The target was a DUF4259 domain-containing protein: MWGERPWDNDQAADWLGGLMEKTSLPDKVRHTLRLANKGPDEETTPLLRAAAWCLIQLGHIYVWPVSELEDDLKLAIHALELVLQDEEYCYNEAIITKIKEEQKTLQERLDLICNKAS

The starting binder was a nanobody, numbered sequentially along its chain: QVQLVETGGGLVQTGGSLRLSCKASGRTSLLLEMGWFRQAPGKERDFVAKIDDVDDTTTYADSVKGRFTISRDNASNMVYLLMNNLKPEDTAVYYCAALSVLSEDPEFSESSAYWGQGTQVTVSS

Backbone model:
Amino acid sequence: MWGERPWDNDQAADWLGGLMEKTSLPDKVRHTLRLANKGPDEETTPLLRAAAWCLIQLGHIYVWPVSELEDDLKLAIHALELVLQDEEYCYNEAIITKIKEEQKTLQERLDLICNKAS
Amino acid sequence: QVQLVETGGGLVQTGGSLRLSCKASGRTSLLLEMGWFRQAPGKERDFVAKIDDVDDTTTYADSVKGRFTISRDNASNMVYLLMNNLKPEDTAVYYCAALSVLSEDPEFSESSAYWGQGTQVTVSS
């Protein structure tokens, strides 16, 4: 055990990694996030935000595939920028504030990963 | 809901050319990939070509490389298959197919992909 997080041990990290591989959850999340590269669209907006939320919850070293994590976090941040451009989805200031908090969480995660890699 | 309609099939002589078109309508913003398959009488559907709906990356079956070209027009939701140097063994019903982000299986299958009705291509000797 090397820390206080639920996966800061071999048993939990191995189990979570196996779960990600068997479900292909990271791949499906990434495929959804890639729709952001087609531009803003009201059909994709709710899916983009839900997929980015998966990265908020599960986008950690020892949980998410390490070779994909940095790029997936960047893609999630970009996806939420497109969500913020959808004026119908962003119907009040409360939802906009929450989405900006989600972006901040993802950016902090990305910064942490980039610093730890050095 | 995505609907696919193929056009451009017909009769052509060996060595000839044909261009198939597929119009996608409905919830096309959720599409990840589009492709062409073909089915000769008494055979299973065979992969021909596919194109990524996000970045235009193309993939071809070995039997058609160098002769067939898949392309798309994003503005019109059209996918094309340009078939050159046609051979009698290219005779088949050609189907347009699309995979959505909502598909449970990332592969083109009857249950996970949207399929068109097909267009007949006949290559005469």
């Amino acid at each position: 055990m090397w820390g206080e997080r639920p996966w800061d041990n071999d048993q939990a990290a191995d189990w979570l990694g196996g779960l990600m591989e068997k479900t292909s959850l990271p791949d499906k999340v990434r495929h959804t996030l890639r729709l952001a590269n087609k531009g803003p669209d009201e059909e994709t907006t709710p899916l983009l935000r839900a997929a980015a939320w998966c990265l908020i919850q599960l986008g950690h070293i020892y949980v998410w595939p390490v070779s994909e994590l940095e790029d997936d976090l960047k893609l999630a941040i970009h996806a939420l920028e497109l969500v913020l451009q959808d004026e119908e989805y962003c119907y009040n200031e409360a939802i906009i504030t929450k989405i900006k908090e989600e972006q901040k969480t993802l950016q902090e995660r990305l910064d942490l990963i980039c610093n730890k890699a050095s | 809901q995505v609907q696919l309609v193929e056009t451009g099939g017909g009769l052509v002589q060996t060595g000839g050319s044909l261009r198939l078109s597929c119009k996608a309508s409905g919830r096309t913003s959720l599409l990840l990939e589009m492709g062409w398959f073909r089915q000769a009488p008494g055979k299973e559907r065979d992969f021909v070509a596919k194109i990524d709906d996000v970045d235009d990356t193309t993939t071809y079956a070995d039997s058609v490389k160098g002769r067939f070209t898949i392309s798309r027009d994003n503005a019109s939701n059209m996918v094309y298959l340009l078939m050159n140097n046609l051979k009698p063994e290219d005779t088949a019903v050609y189907y347009c197919a699309a995979l959505s982000v909502l598909s449970e299986d990332p592969e083109f299958s009857e249950s996970s992909a949207y399929w068109g009705q097909g267009t007949q291509v006949t290559v005469s000797s």

All structures and outcomes here were computed rather than measured, and real binding may differ.

The first variant combined L31V, D52A and L102Q. Binder Leu31 had made a backbone hydrogen bond to target Lys38, Asp52 had formed a salt bridge with target Arg34, and Leu102 had grazed target Leu47. In predicted binding, this was a large step backward from the starting design. The binder could no longer be placed reliably on the target. Removing a negative charge beside target Arg34 was a plausible cause, though not separable from the other changes.

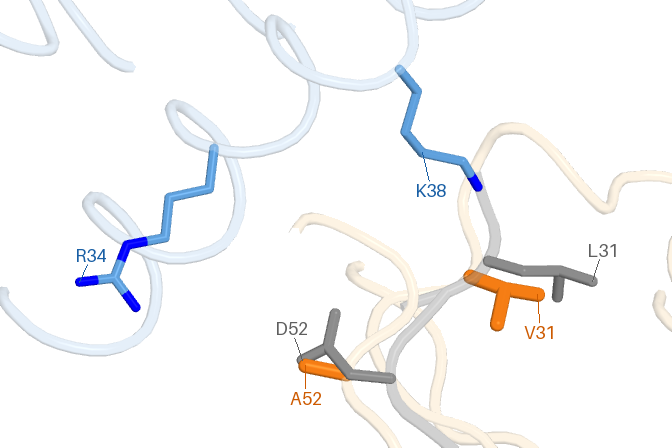
Binder changes L31V and D52A with target Arg34 and Lys38, showing old side chains in gray, new ones in orange and target residues in blue. Throughout, dashed lines are the polar contacts of just the one model drawn; the discussion ignores those that don't recur across predictions.

L30Y and D105Y were next made in the starting design, where Leu30 lay against target Glu43 and Thr44 and Asp105 had no consistent partner. Following these changes, the target was expected to be bound about as well as before, and neither was kept. Tyr30 preserved the packing, reached target Leu47 and hydrogen-bonded to the backbone of target Glu43. Those gains may have been offset, since binder Arg27 lost its salt bridge to target Glu43 and binder Ser29 its packing against target Asp41.

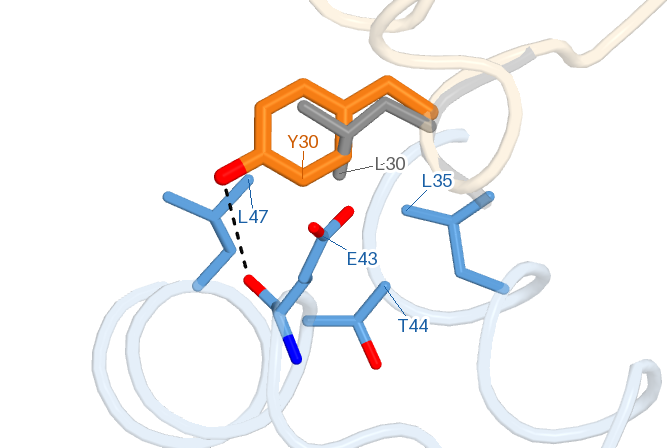
Binder change L30Y with target Leu35, Glu43, Thr44 and Leu47.

S29T and D53N altered two polar contacts. Binder Ser29 had made a backbone hydrogen bond to target Lys38 and had both hydrogen-bonded to and rested against target Asp41, while binder Asp53 had formed a salt bridge with the same lysine. Predicted recognition of the target was far poorer than in the starting design, and no dependable binding geometry emerged. Threonine's extra methyl may have crowded the loop, and asparagine lacked the charge to pair with lysine.

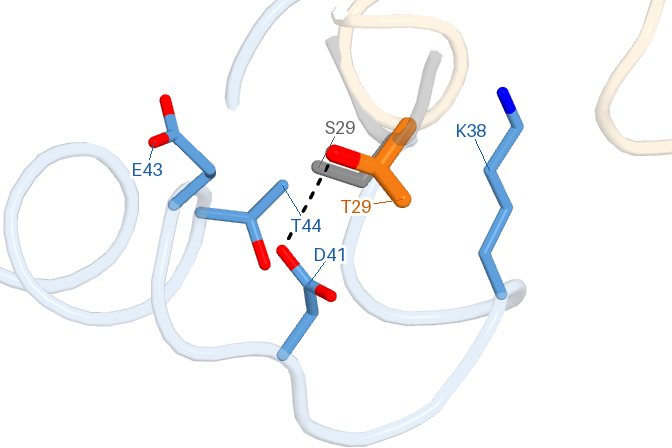
Binder change S29T with target Lys38, Asp41, Glu43 and Thr44.

L30G removed the side chain that met target Glu43 and Thr44, and L32F enlarged the one that met target His31 and Leu35. The outcome was a complex predicted to be less stable than that of the starting design. Gly30 only brushed target Leu35 and Thr44, and Phe32 retained just target His31. Binder Val101 also reached that histidine, but backbone hydrogen bonds disappeared from binder Thr28 and Ser29 to target Lys38 and from binder Glu104 to target Lys28. A more flexible, less well seated CDR1 loop could explain this.

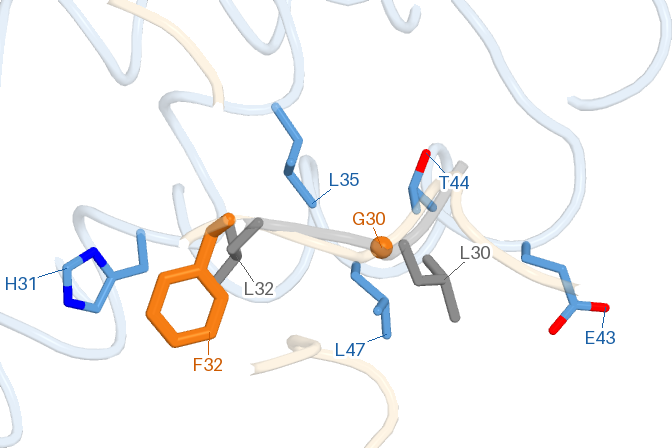
Binder changes L30G and L32F with target His31, Leu35, Glu43, Thr44 and Leu47.

R27P and L31N replaced the arginine that paired with target Glu43 and the leucine whose backbone bonded to target Lys38. Against the starting design, the computed verdict was strongly detrimental. There was no trustworthy placement from which to read new contacts. Proline restricts the backbone and asparagine is much more polar than leucine, so either might have reshaped CDR1.

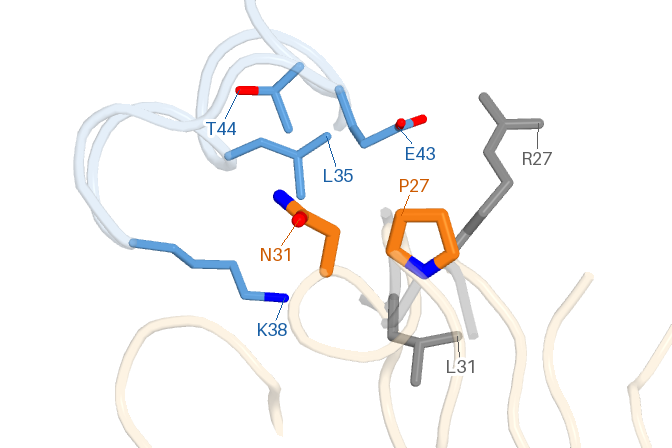
Binder changes L31N and R27P, laid onto the earlier design's pose, with target Leu35, Lys38, Glu43 and Thr44.

V54W and V101Y put aromatic rings in place of two binder valines. Val54 had nestled against target Arg34 and Lys38, and Val101 against target Thr32 and Leu35. For modelled binding, the pair was a major setback from the starting design, leaving the binder's position unresolved. Both valines sat against a target helix, where there may have been too little room for large rings.

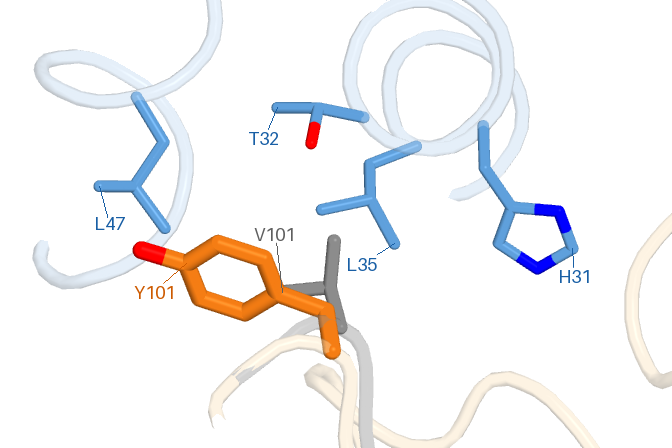
Binder change V101Y with target His31, Thr32, Leu35 and Leu47.

Another variant paired R27Y with L30F, replacing the salt bridge partner of target Glu43 and the leucine beside target Glu43 and Thr44. After these changes, the target was expected to be bound less well than by the starting design. Phe30 kept the packing and extended it to target Leu47, but Tyr27 found no lasting contact. Binder Ser29 also lost its backbone bond to target Lys38 and its packing against target Asp41. The added ring contact apparently could not make up for these losses.

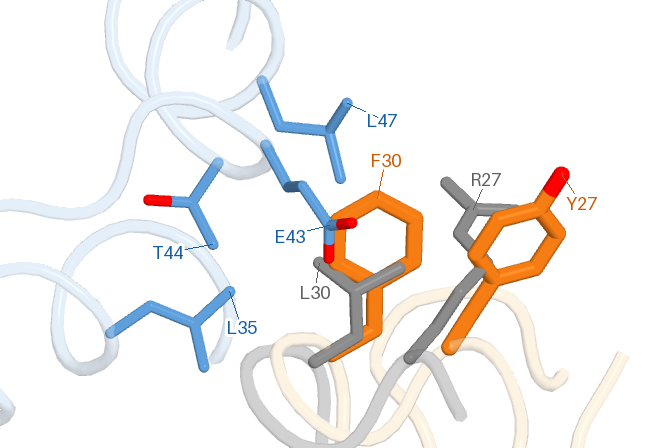
Binder changes L30F and R27Y with target Leu35, Glu43, Thr44 and Leu47.

S29I, D53E and V101I each enlarged a contacting side chain. Ser29 had hydrogen-bonded to target Lys38 and Asp41, Asp53 had paired with target Lys38, and Val101 had touched target Thr32 and Leu35. In this variant, computed recognition fell far below that of the starting design, with no credible arrangement of the complex. Losing the serine hydroxyl was one likely contributor, although the two conservative changes could also have spoiled a close fit.

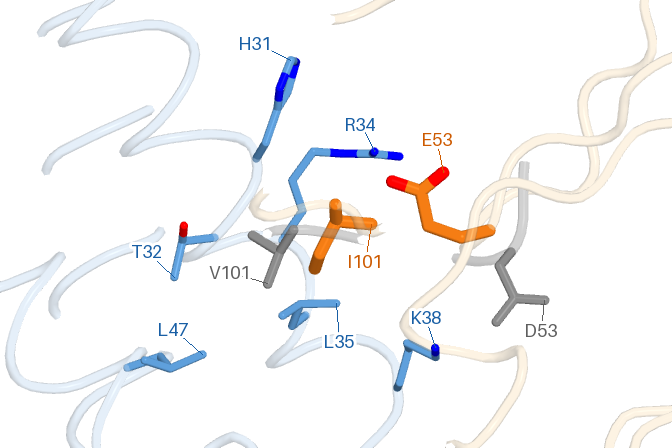
Binder changes V101I and D53E, laid onto the earlier design's pose, with target His31, Thr32, Arg34, Leu35, Lys38 and Leu47.

R27P, D53Y and S103D came next. Binder Arg27 and Asp53 had formed salt bridges with target Glu43 and Lys38, respectively, and Ser103 had only skimmed target Lys28. The predicted outcome was a destabilized complex relative to the starting design. Asp103 gained a backbone hydrogen bond to target Lys28, but Pro27 and Tyr53 hardly reached the former partners. Target Lys38 also lost its backbone bond from binder Thr28 and its packing with binder Val54, and binder Ser29 no longer rested against target Asp41. Because this binder could still be placed, neither R27P nor the loss of charge at position 53 seemed sufficient alone to explain the earlier, larger setbacks.

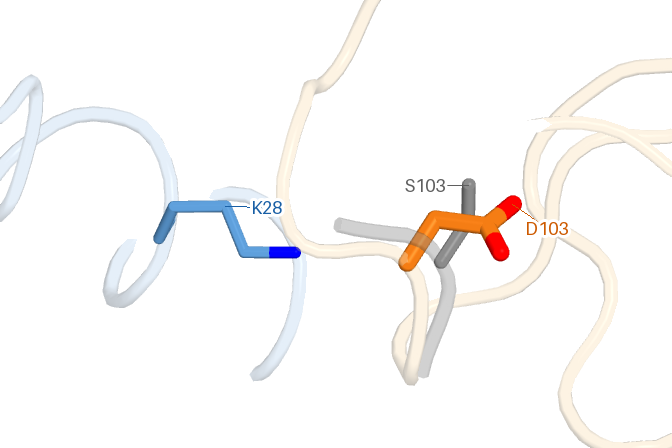
Binder change S103D with target Lys28.

L30G was then combined with L31I and S100D. Leu30 had contacted target Glu43 and Thr44, Leu31 had bonded through its backbone to target Lys38, and Ser100 had lacked a steady partner. The prediction judged this variant detrimental, so the starting design remained the best design so far. Ile31 kept the backbone bond, Asp100 stayed unengaged, and Gly30 made only glancing contact with target Leu35 and Thr44. Binder Arg27 and Val101 gained packing against target Glu43 and Leu47, respectively, while binder Thr28 lost its bond to target Lys38. Both glycine variants suggested that position 30 benefited from a substantial side chain.

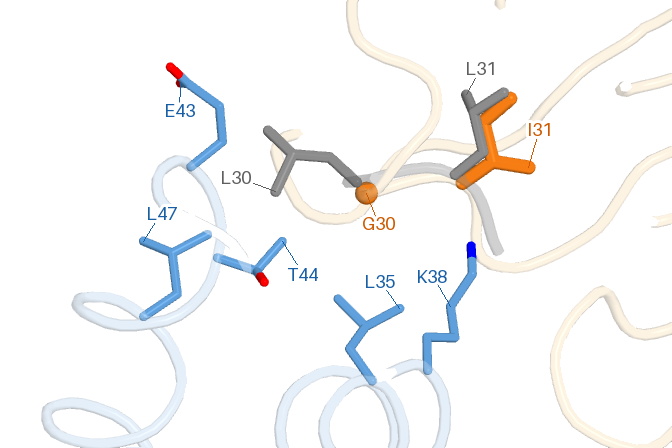
Binder changes L30G and L31I with target Leu35, Lys38, Glu43, Thr44 and Leu47.

S29Y and L30W placed two large rings side by side, where serine had bonded to target Lys38 and Asp41 and leucine had covered target Glu43 and Thr44. In terms of predicted binding, this was a long step back from the best design so far. No reliable contacts could be assigned. Threonine, isoleucine and tyrosine at binder position 29 had now all accompanied severe losses, suggesting a tight space, though none was tested alone.

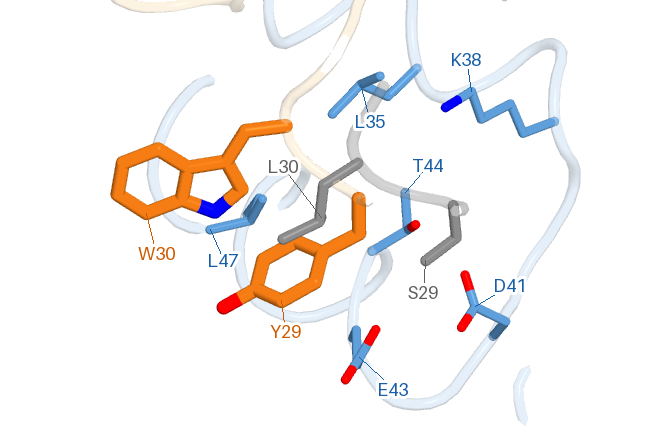
Binder changes S29Y and L30W with target Leu35, Lys38, Asp41, Glu43, Thr44 and Leu47.

L30Y was then combined with E33Y and L102F. Leu30 had lain against target Glu43 and Thr44, Glu33 had made no consistent contact, and Leu102 had just reached target Leu47. Following these changes, the target was expected to be bound better than by the starting design, and all three were carried forward. Tyr30 hydrogen-bonded to the backbone of target Glu43 and packed against target Glu43, Thr44 and Leu47. Phe102 also settled against that leucine, while Tyr33 had no steady partner. Binder Thr28 lost its bond to target Lys38, and binder Ser29 and Leu32 their packing against target Asp41 and Leu35, respectively. Since the earlier L30Y variant had been neutral, fuller burial of target Leu47 by two rings was a reasonable explanation, but E33Y could also have contributed.

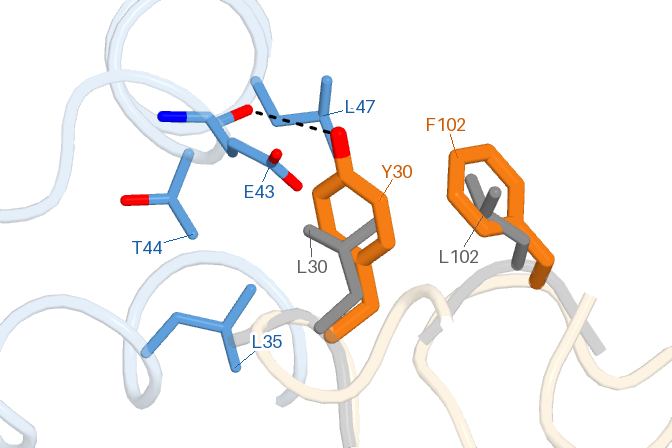
Binder changes L30Y and L102F with target Leu35, Glu43, Thr44 and Leu47.

Y30N, V101Y and P106W were made in this new design. Tyr30 had engaged target Glu43, Thr44 and Leu47, Val101 had sat against target Thr32 and Leu35, and Pro106 had lightly touched target Ser24, Lys28 and His31. Modelled recognition was much poorer than in the best design so far, and the binder found no convincing placement. Asparagine probably gave up the ring's broad packing, and a second severe loss involving Tyr101 was consistent with crowding there.

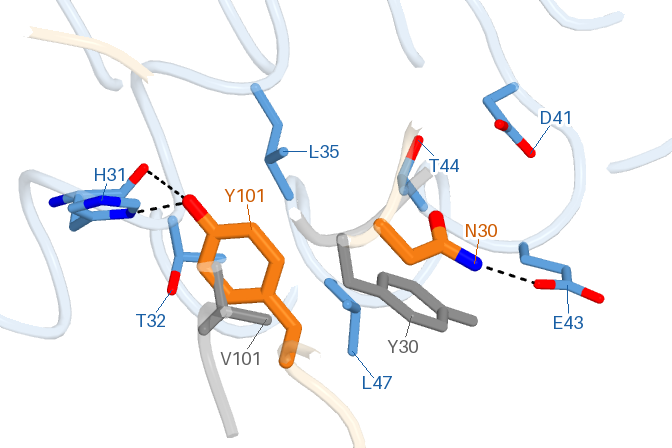
Binder changes V101Y and Y30N with target His31, Thr32, Leu35, Asp41, Glu43, Thr44 and Leu47.

S29N and V54F were tried on the same parent, in which Ser29 hydrogen-bonded to target Asp41 and Val54 fitted against target Arg34, Asn37 and Lys38. The computed outcome was a greatly destabilized complex compared with the best design so far. Its geometry was too uncertain to show why, but enlarging either binder residue had accompanied similar losses before, again suggesting limited room.

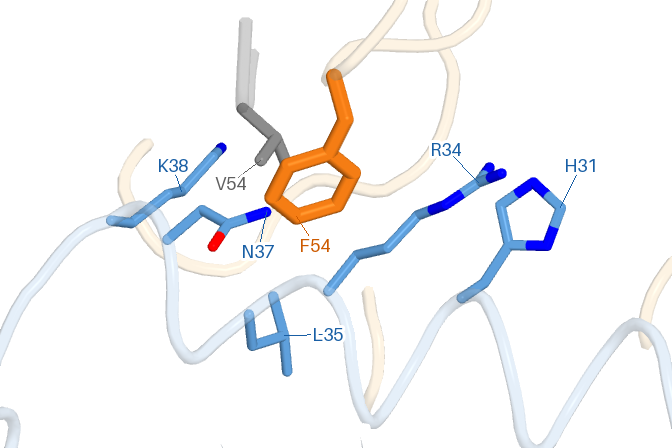
Binder change V54F with target His31, Arg34, Leu35, Asn37 and Lys38.

E104D and P106F altered CDR3, where Glu104 had made a backbone hydrogen bond to target Lys28 and Pro106 had grazed target Ser24, Lys28 and His31. The predicted verdict was beneficial relative to the best design so far, and both changes were kept. Asp104 preserved the backbone bond, and Phe106 lay against target Lys28 and His31. Binder Tyr33 now packed against and hydrogen-bonded to that histidine, and binder Leu32 regained target Leu35, although binder Phe102 lost its packing against target Leu47. The gain plausibly came from enclosing target His31 with aromatic side chains, but the two changes were not tested separately.

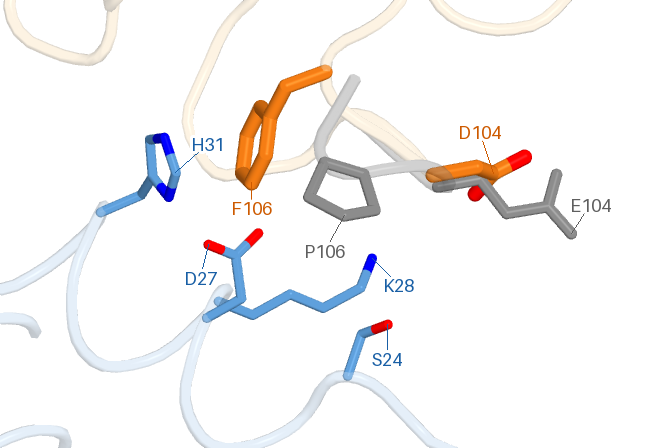
Binder changes P106F and E104D with target Ser24, Asp27, Lys28 and His31.

The best design overall carried L30Y, E33Y, L102F, E104D and P106F. It was predicted to bind far better than the starting design, with moderate confidence in its modelled interface. Its sequence was: QVQLVETGGGLVQTGGSLRLSCKASGRTSYLLYMGWFRQAPGKERDFVAKIDDVDDTTTYADSVKGRFTISRDNASNMVYLLMNNLKPEDTAVYYCAALSVFSDDFEFSESSAYWGQGTQVTVSS

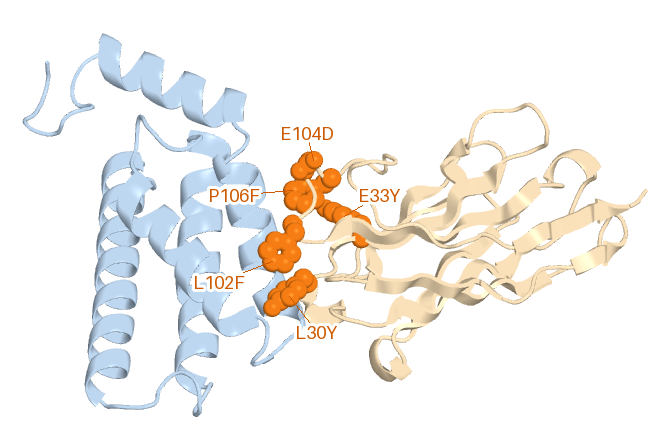
The whole final complex, with the target in pale blue, the binder in pale orange and side chains that differ from the start as orange spheres.

The predictions favored a binder that met the target's basic helical face with acidic residues and covered the neighboring surface with selected aromatic rings. Binder Asp52 and Asp55 paired with target Arg34, and binder Asp53 with target Lys38. Backbone hydrogen bonds ran from binder Leu31 to target Lys38 and from binder Asp104 to target Lys28. Tyrosine suited binder position 30, against target Glu43, Thr44 and Leu47, while binder Leu32, Tyr33 and Phe106 gathered around target His31. Compact side chains were preferred elsewhere: serine at binder position 29 to bond with target Asp41, and valines at binder positions 54 and 101 to fit against the helix from target Thr32 to Lys38.

The predictions disfavored variants that enlarged binder positions 29, 54 or 101, put glycine or asparagine at position 30, or replaced Asp52 or Asp53. Every variant carried several changes, so these preferences remained inferences from combinations, best supported where the same pattern recurred.